Editing an antibody Fv against a SelT/SelW/SelH family protein

The target was a SelT/SelW/SelH family protein from Anaerolineaceae: MINKLSIEYCVPCQFEKSATDLAAILQDQFGLPKDAITLIPSKKIGTFEVMVNDELIYSKQKSGRLPQPDEIINLILLQKKDRGNG

The starting Fv, numbered sequentially along each chain, was: VH: EVKLEESGGGLVQPGGSMKLSCVASGFTFSIYYMNWVRQSPEKGLEWVAEISTKAAGGGTHYAESVKGRFTISRDDSKSSVYLQMNNLRPEDTGIYYCTRLRYMGFDYWGQGTLVTVSA VL: DIVLTQSPASLAVSLGQRATISCRASESVSLYGVSLMNWFQQKPGQPPKLLIYSASKLASGVPARFSGSGSGTDFSLNIHPMEEDDIAMYFCQQNAYTPTTFGGGTKLEIK

The two are predicted to dock like this:
């Protein structure tokens, strides 16, 4: 079960729309309550980091780019598959 | 247009080794998990190996039947995935496909490369 | 390992009629409420082609006459109306458990 999801995003980079759009997509895809998703505004330049249940799913620091939403959905499901069902 | 092209198959004796290559084009290779799947008349479609992305930690998983004998690897700078196959057995015979994982499914497949393990 | 049992093994359907192919999983194939059952078409000499993902979602470029349904352990692929281009083998695949596994296939022909 997804209990918490956070998106940390760079405010000076103007990543807020990317973060809110992603949050809406993930909320709809997984049927999440509003309080399961936390948007974390950050002054750290270039930041866009996605965590699910205290695990790092996606890091712009590692990838060098903003994520596509279906990429994040795939990573969430793969993490669950690798840890719980397989 | 998305393309996956396998190469490196052929005839090999039991106990031999072979390395398959798959070159990708038309998409951002580095963000997708890649897989090898094989097909034979007696076993049908059989998953062989999976490699995650660098961002996800580079983890690998193998079918039990190939564990310890096969190694999957990737080179994102060449948009390529590889399968090193050692100590080959006749039951490893089949068409080997490389495939891209998207939507938790294999949305693009190469044309396949035939591996025949026979004395 | 999750066993996928397809039925029937072979099916002949008249042009314009409905073809229904079933896939039963030995355990529920769901992660986070998403049914991870996929369907593939394979014609002779070609690799498999993804038709349906997540039980019911149509892959890009696949005609709307293909549809998928089901959840838990019981899944179906429907083709309506049947066309000559649909003569092929069809496979289901689950990707909720490692190893990902495939069904044995269903041969679809024109009656």
């Amino acid at each position: 079960m997804i209990n918490k999801l956070s998106i940390e995003y760079c405010v000076p980079c103007q990543f807020e729309k990317s973060a809110t759009d992603l949050a809406a997509i993930l909320q709809d895809q997984f049927g999440l309550p509003k309080d399961a998703i936390t948007l974390i505004p950050s002054k750290k330049i270039g930041t866009f980091e996605v965590m699910v249940n205290d695990e790092l799913i996606y890091s712009k620091q590692k990838s060098g780019r903003l994520p596509q939403p279906d990429e994040i959905i795939n990573l969430i499901l793969l993490q669950k598959k690798d840890r719980g069902n397989g | 247009e998305v393309k996956l092209e396998e190469s490196g198959g052929g005839l090999v004796q039991p106990g031999g080794s072979m390395k398959l290559s798959c070159v990708a084009s038309g998409f951002t290779f580095s963000i997708y998990y890649m897989n090898w799947v094989r097909q034979s008349p007696e076993k049908g479609l059989e998953w062989v190996a999976e490699i995650s992305t660098k961002a996800a930690g580079g983890g690998t998983h193998y079918a039990e039947s190939v564990k310890g004998r096969f190694t999957i690897s990737r080179d994102d700078s060449k948009s390529s995935v590889y399968l090193q196959m050692n100590n080959l057995r006749p039951e490893d015979t089949g068409i080997y496909y490389c495939t891209r994982l998207r939507y938790m499914g294999f949305d693009y497949w190469g044309q396949g490369t035939l591996v025949t393990v026979s004395a | 390992d999750i066993v996928l049992t397809q039925s029937p093994a072979s099916l002949a359907v008249s042009l314009g009629q409905r073809a229904t192919i079933s896939c039963r999983a030995s355990e529920s194939v769901s992660l986070y409420g998403v049914s991870l059952m996929n369907w593939f078409q394979q014609k002779p000499g070609q690799p498999p082609k993804l038709l349906i993902y997540s039980a019911s979602k149509l892959a890009s470029g696949v005609p709307a006459r293909f549809s998928g349904s089901g959840s838990g352990t019981d899944f179906s692929l429907n083709i309506h109306p049947m066309e000559e281009d649909d003569i092929a083998m069809y496979f289901c695949q689950q990707n909720a458990y490692t190893p990902t596994t495939f069904g044995g296939g269903t041969k679809l022909e024109i009656k």

Every structure and binding outcome described here was predicted by computation rather than measured.

The first step combined VH R102L with VL Y32T and Y97S, and predicted binding was much weaker. In the starting template, VH Arg102 formed a salt bridge with target Asp70, VL Tyr32 lay against a largely hydrophobic patch around target Phe30, and VL Tyr97 touched target Asn85. The variant could not be placed reliably, so its contacts were unknown.

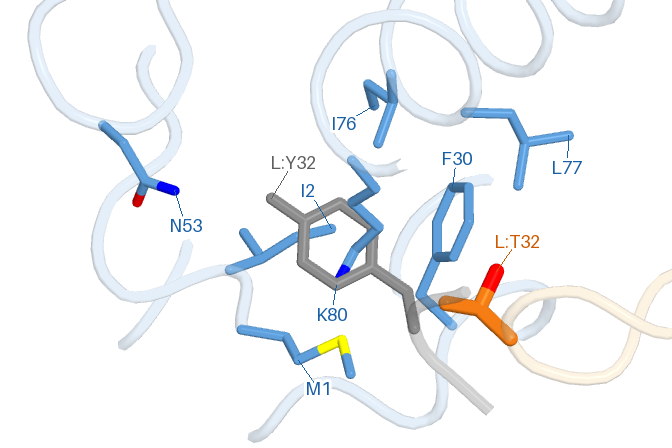
VL Y32T near target Ile2, Phe30 and Ile76, with the old side chain gray, the new one orange and target residues blue. These views use one predicted model apiece and draw its polar contacts as dashes; the description keeps to bonds found in a majority of the models.

VH Y103F with VL N95Y and A96V gave a much poorer predicted binder, with no dependable binding geometry. VH Tyr103 had rested on target Asp70, and VL Asn95 had hydrogen-bonded to target Lys81, which VL Ala96 only grazed. The larger VL side chains may have crowded that lysine.

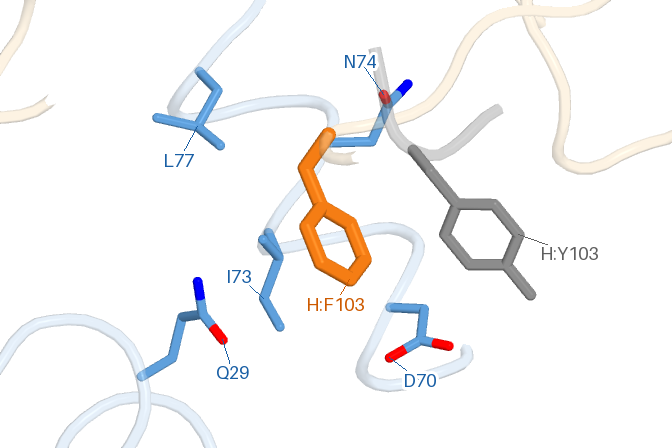
VH Y103F beside target Asp70, Ile73 and Asn74.

With VH Y33I and M104I plus VL A96V, computed binding went down sharply. VH Tyr33 had covered target Leu75 and Leu78, while VH Met104 met Leu77 and Leu78 and bonded through its backbone to Asn74. Beta-branched isoleucines may fit these leucines poorly, but the complex was too uncertain to tell.

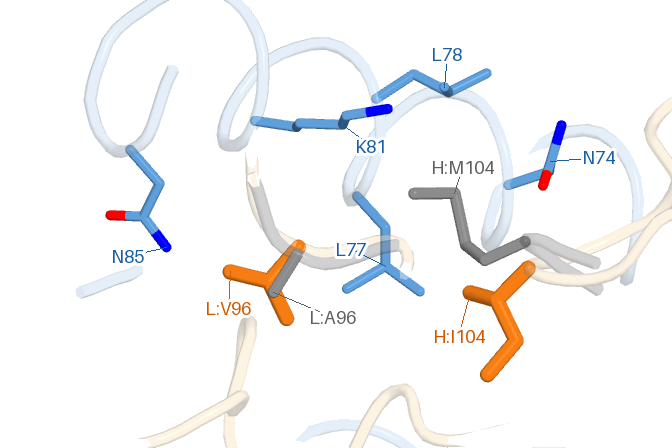
VH M104I and VL A96V, overlaid on the template's pose, near target Leu77, Leu78 and Lys81.

Next came VH A55W, A56I and M104W, a variant expected to be a much weaker binder. The alanines had only brushed target Lys62 and Leu75, respectively. No convincing complex emerged, perhaps because three enlarged side chains needed too much room.

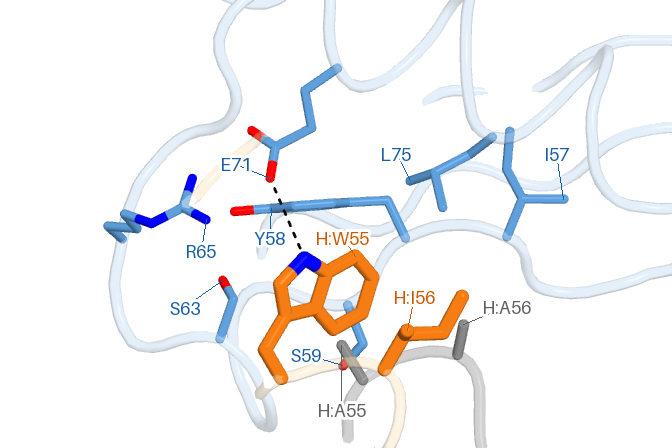
VH A55W and A56I near target Tyr58, Ser63 and Leu75.

The single edit VH I31Y gave a better predicted binder, which became the template. Isoleucine had contacted target Arg65 and Glu71, whereas tyrosine lay against Arg65 and Gln68. Its broad ring probably suited these long polar side chains. The gain came even though VL Ser30 and Leu31 lost contact with target Asn85.

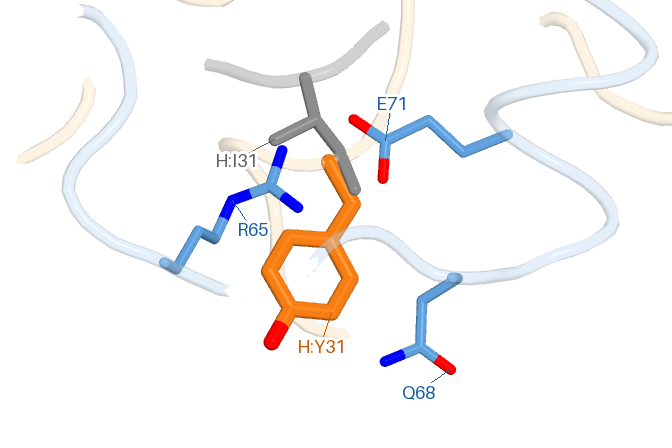
VH I31Y among target Arg65, Gln68 and Glu71.

After VH S30Y, predicted binding was about the same, and the template was kept. Tyrosine leaned on target Arg65, which serine had scarcely reached, but the added contact brought no evident benefit.

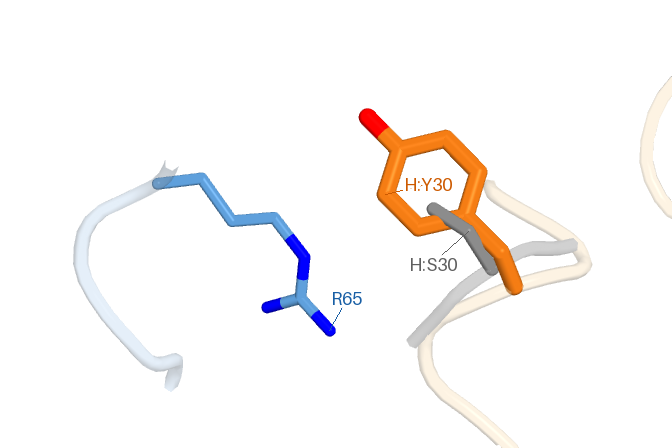
VH S30Y beside target Arg65.

The following step joined VH A56V to VL Y97S and T98R. Computed binding went up, and all three edits entered the template. VH Val56 settled against target Leu75, which alanine had only skimmed. VL Arg98 replaced threonine's faint contacts with a salt bridge to target Asp82 and packing along Lys81, despite the like charge. VL position 97 stayed marginal. Either the hydrophobic contact or the arginine could explain the gain.

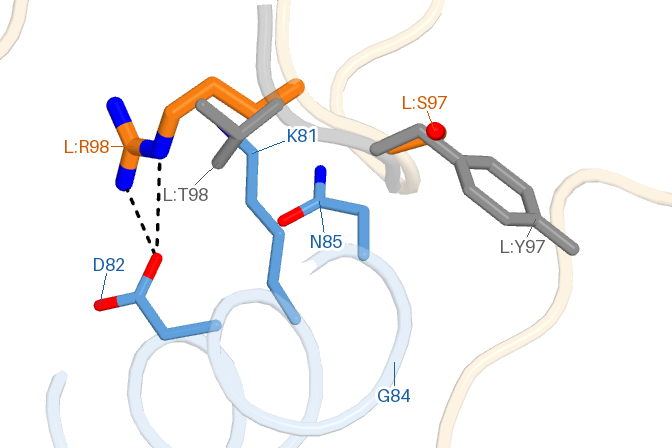
VL T98R and Y97S near target Lys81, Asp82 and Asn85.

VL Y32S alone made predicted binding much weaker. Tyrosine had spanned target Met1, Ile2, Phe30, Ile76, Leu77 and Lys80. Serine hardly reached this patch, and VL Leu31 also lost target Leu77. The ring apparently supplied hydrophobic coverage that a small polar side chain could not.

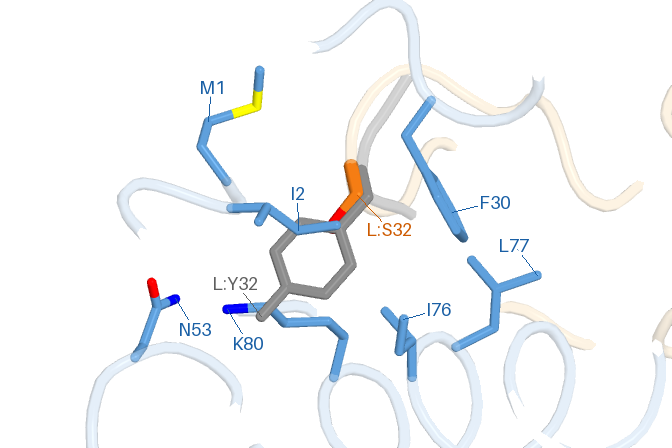
VL Y32S facing target Met1, Ile2, Phe30 and Ile76.

Combining VH Y31F with VL K57I and A96L produced a much poorer predicted binder. VH Phe31 kept tyrosine's partners, but VL Ile57 gave up lysine's hydrogen bond to target Gln29. VL Leu96 reached target Lys80, while VL Tyr32 lost its packing against Leu77 and Lys80, and VL Leu31 lost Lys81. New hydrogen bonds elsewhere apparently did not compensate.

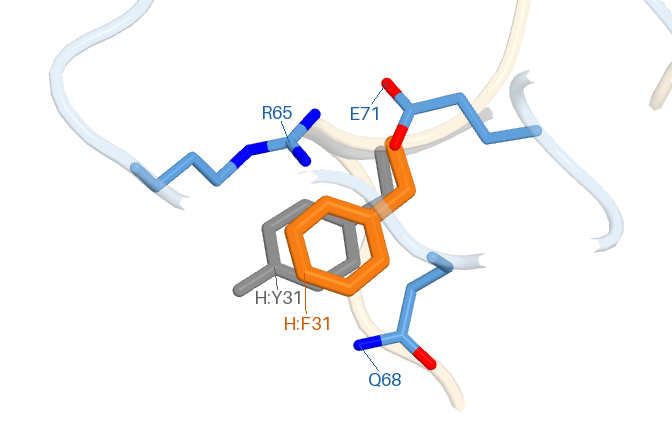
VH Y31F among target Arg65, Gln68 and Glu71.

Computed binding went down with VH Y31I and Y32N plus VL R98S. VH Ile31 lost target Gln68, VL Ser98 lacked the salt bridge to target Asp82, and VH Tyr33 and Val56 came away from target Leu75. VH position 32 had little contact before or after. The decline plausibly reflected the undoing of contacts gained earlier.

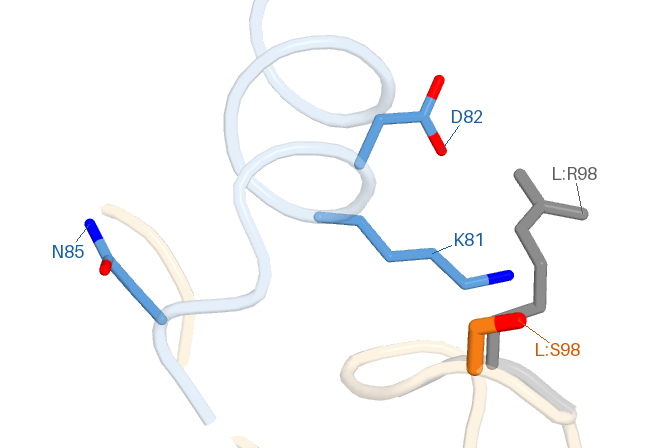
VL R98S near target Lys81, Asp82 and Asn85.

VH Y32P and L101I were then tried with VL Y32R, and predicted binding was far weaker, with no trustworthy placement. VH Leu101 had contacted target Leu78. Proline may have distorted its loop, and arginine may have been a poor match for the hydrophobic patch under VL Tyr32.

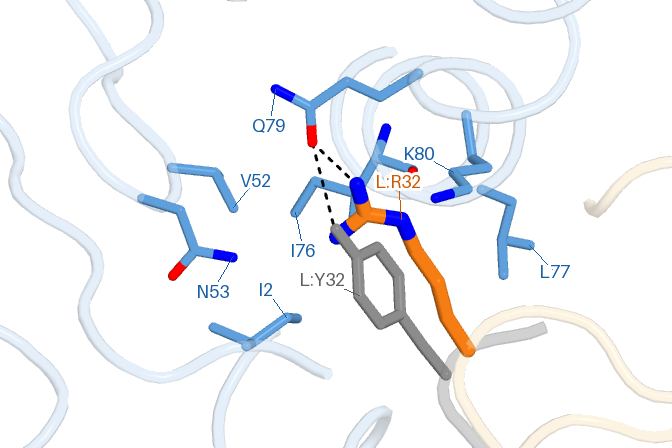
VL Y32R near target Ile2, Ile76 and Lys80.

On its own, VL N95W gave a much poorer predicted binder. Tryptophan touched target Leu77, and a backbone hydrogen bond to Lys81 replaced asparagine's bond. However, VH Tyr33 lost target Leu75, VH Ala55 lost target Ser63, and VH Met104 lost its bond to target Asn74. The bulky ring seemed to gain local contact by disturbing the fit of VH.

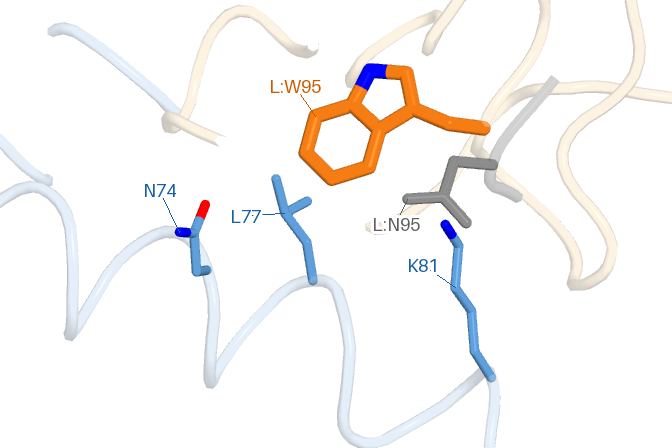
VL N95W near target Asn74, Leu77 and Lys81.

VH S30T left computed binding essentially unchanged and was not carried forward. Threonine made a backbone hydrogen bond to target Arg65, where serine had made only glancing contact, and VH Leu101 gained one to target Asn74. The contacts did not explain why nothing improved.

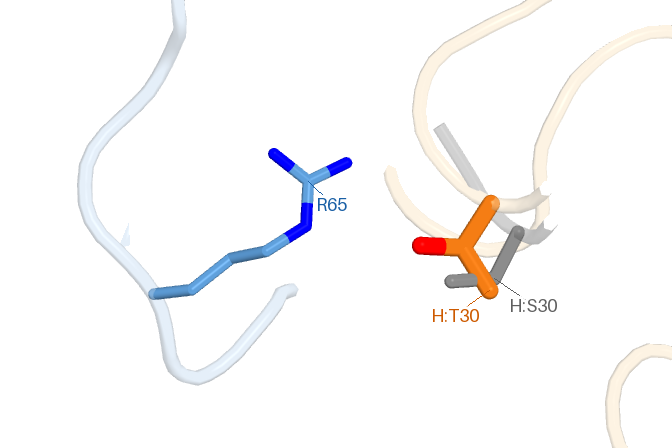
VH S30T beside target Arg65.

A variant carrying VH Y31W and R102S with VL N95W was expected to be a far weaker binder. Its geometry was unresolved, leaving the fate of the old contacts with target Arg65, Gln68, Asp70 and Lys81 unknown. VL N95W, already damaging alone, may have sufficed.

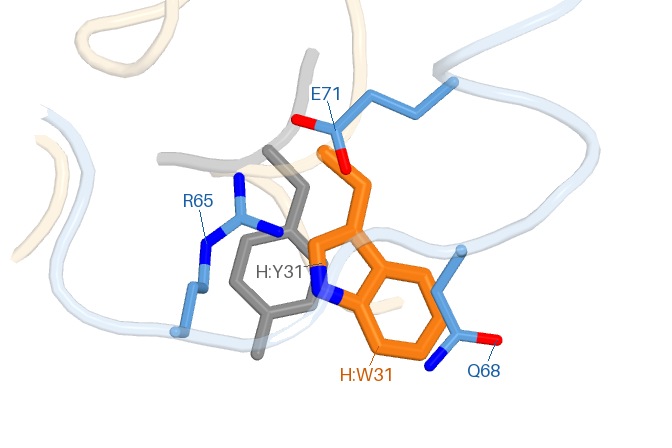
VH Y31W near target Arg65, Gln68 and Glu71.

With VH Y31R, A55S and M104A, computed binding went down steeply. VH Arg31 gained a salt bridge to target Glu71 but sat near the positive Arg65, and VH Ser55 added contacts with target Tyr58 and Ser59. VH Ala104 lost methionine's packing on target Asn74, Leu77 and Leu78, along with the backbone bond. That loss, perhaps with charge repulsion, probably outweighed the additions.

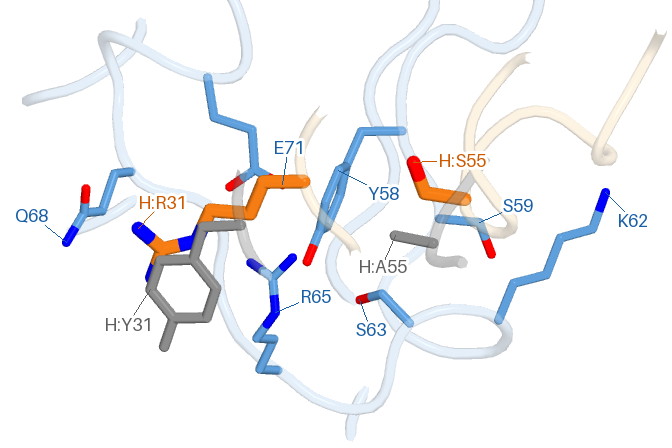
VH Y31R and A55S near target Tyr58, Ser59, Arg65 and Glu71.

VH R102G, Y103I and G105A together made predicted binding stronger and were kept. VH Gly102 gave up the salt bridge to target Asp70 but made a backbone hydrogen bond to Asn74, as VH Tyr103 had done. VH Ile103 still touched target Asp70, and VH position 105 remained without a steady partner. Target Leu77 now met VL Leu36 instead of VL Tyr32. Glycine's flexibility may have let the loop settle, though no edit was isolated.

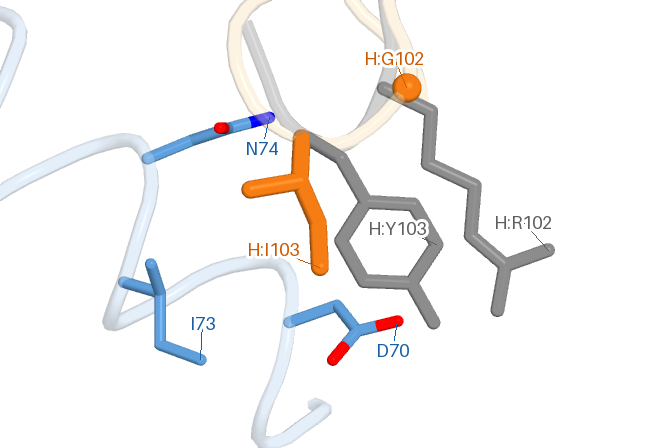
VH Y103I and R102G beside target Asp70, Ile73 and Asn74.

This design was the best overall, a far better predicted binder than the start, with a confidently modelled interface. It carried VH I31Y, A56V, R102G, Y103I and G105A, and VL Y97S and T98R: VH: EVKLEESGGGLVQPGGSMKLSCVASGFTFSYYYMNWVRQSPEKGLEWVAEISTKAVGGGTHYAESVKGRFTISRDDSKSSVYLQMNNLRPEDTGIYYCTRLGIMAFDYWGQGTLVTVSA VL: DIVLTQSPASLAVSLGQRATISCRASESVSLYGVSLMNWFQQKPGQPPKLLIYSASKLASGVPARFSGSGSGTDFSLNIHPMEEDDIAMYFCQQNASRPTTFGGGTKLEIK

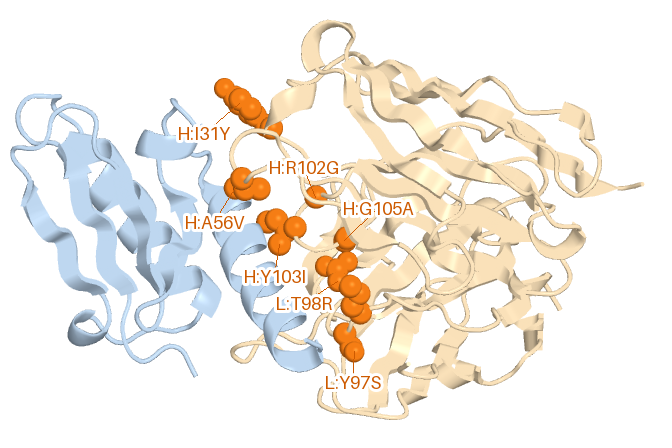
The final complex, with the target pale blue, the binder pale orange and side chains changed from the start as orange spheres.

The predictions favored a binder that covered the target's hydrophobic surface: VL Tyr32 over the Phe30 patch, VH Tyr33, Val56 and Met104 across Leu75, Leu77 and Leu78, and aliphatic VL Leu31, Val34 and Leu36 around Leu77. Around this core, the preferred design placed VH Tyr31 against target Arg65 and Gln68, VL Arg98 against target Asp82, and VH backbone hydrogen bonds from positions 102 and 104 on target Asn74. Polar VL Lys57 and Asn95 bonded to target Gln29 and Lys81, respectively, while a salt bridge to Asp70 was dispensable.

Single edits gave the clearest guidance for predicted binding: use tyrosine rather than isoleucine at VH 31, and avoid shrinking VL Tyr32 to serine or enlarging VL Asn95 to tryptophan. Combined edits suggested, less directly, that VH Met104 should also stay. Added contacts did not help when they came at the expense of packing on the target's hydrophobic surface.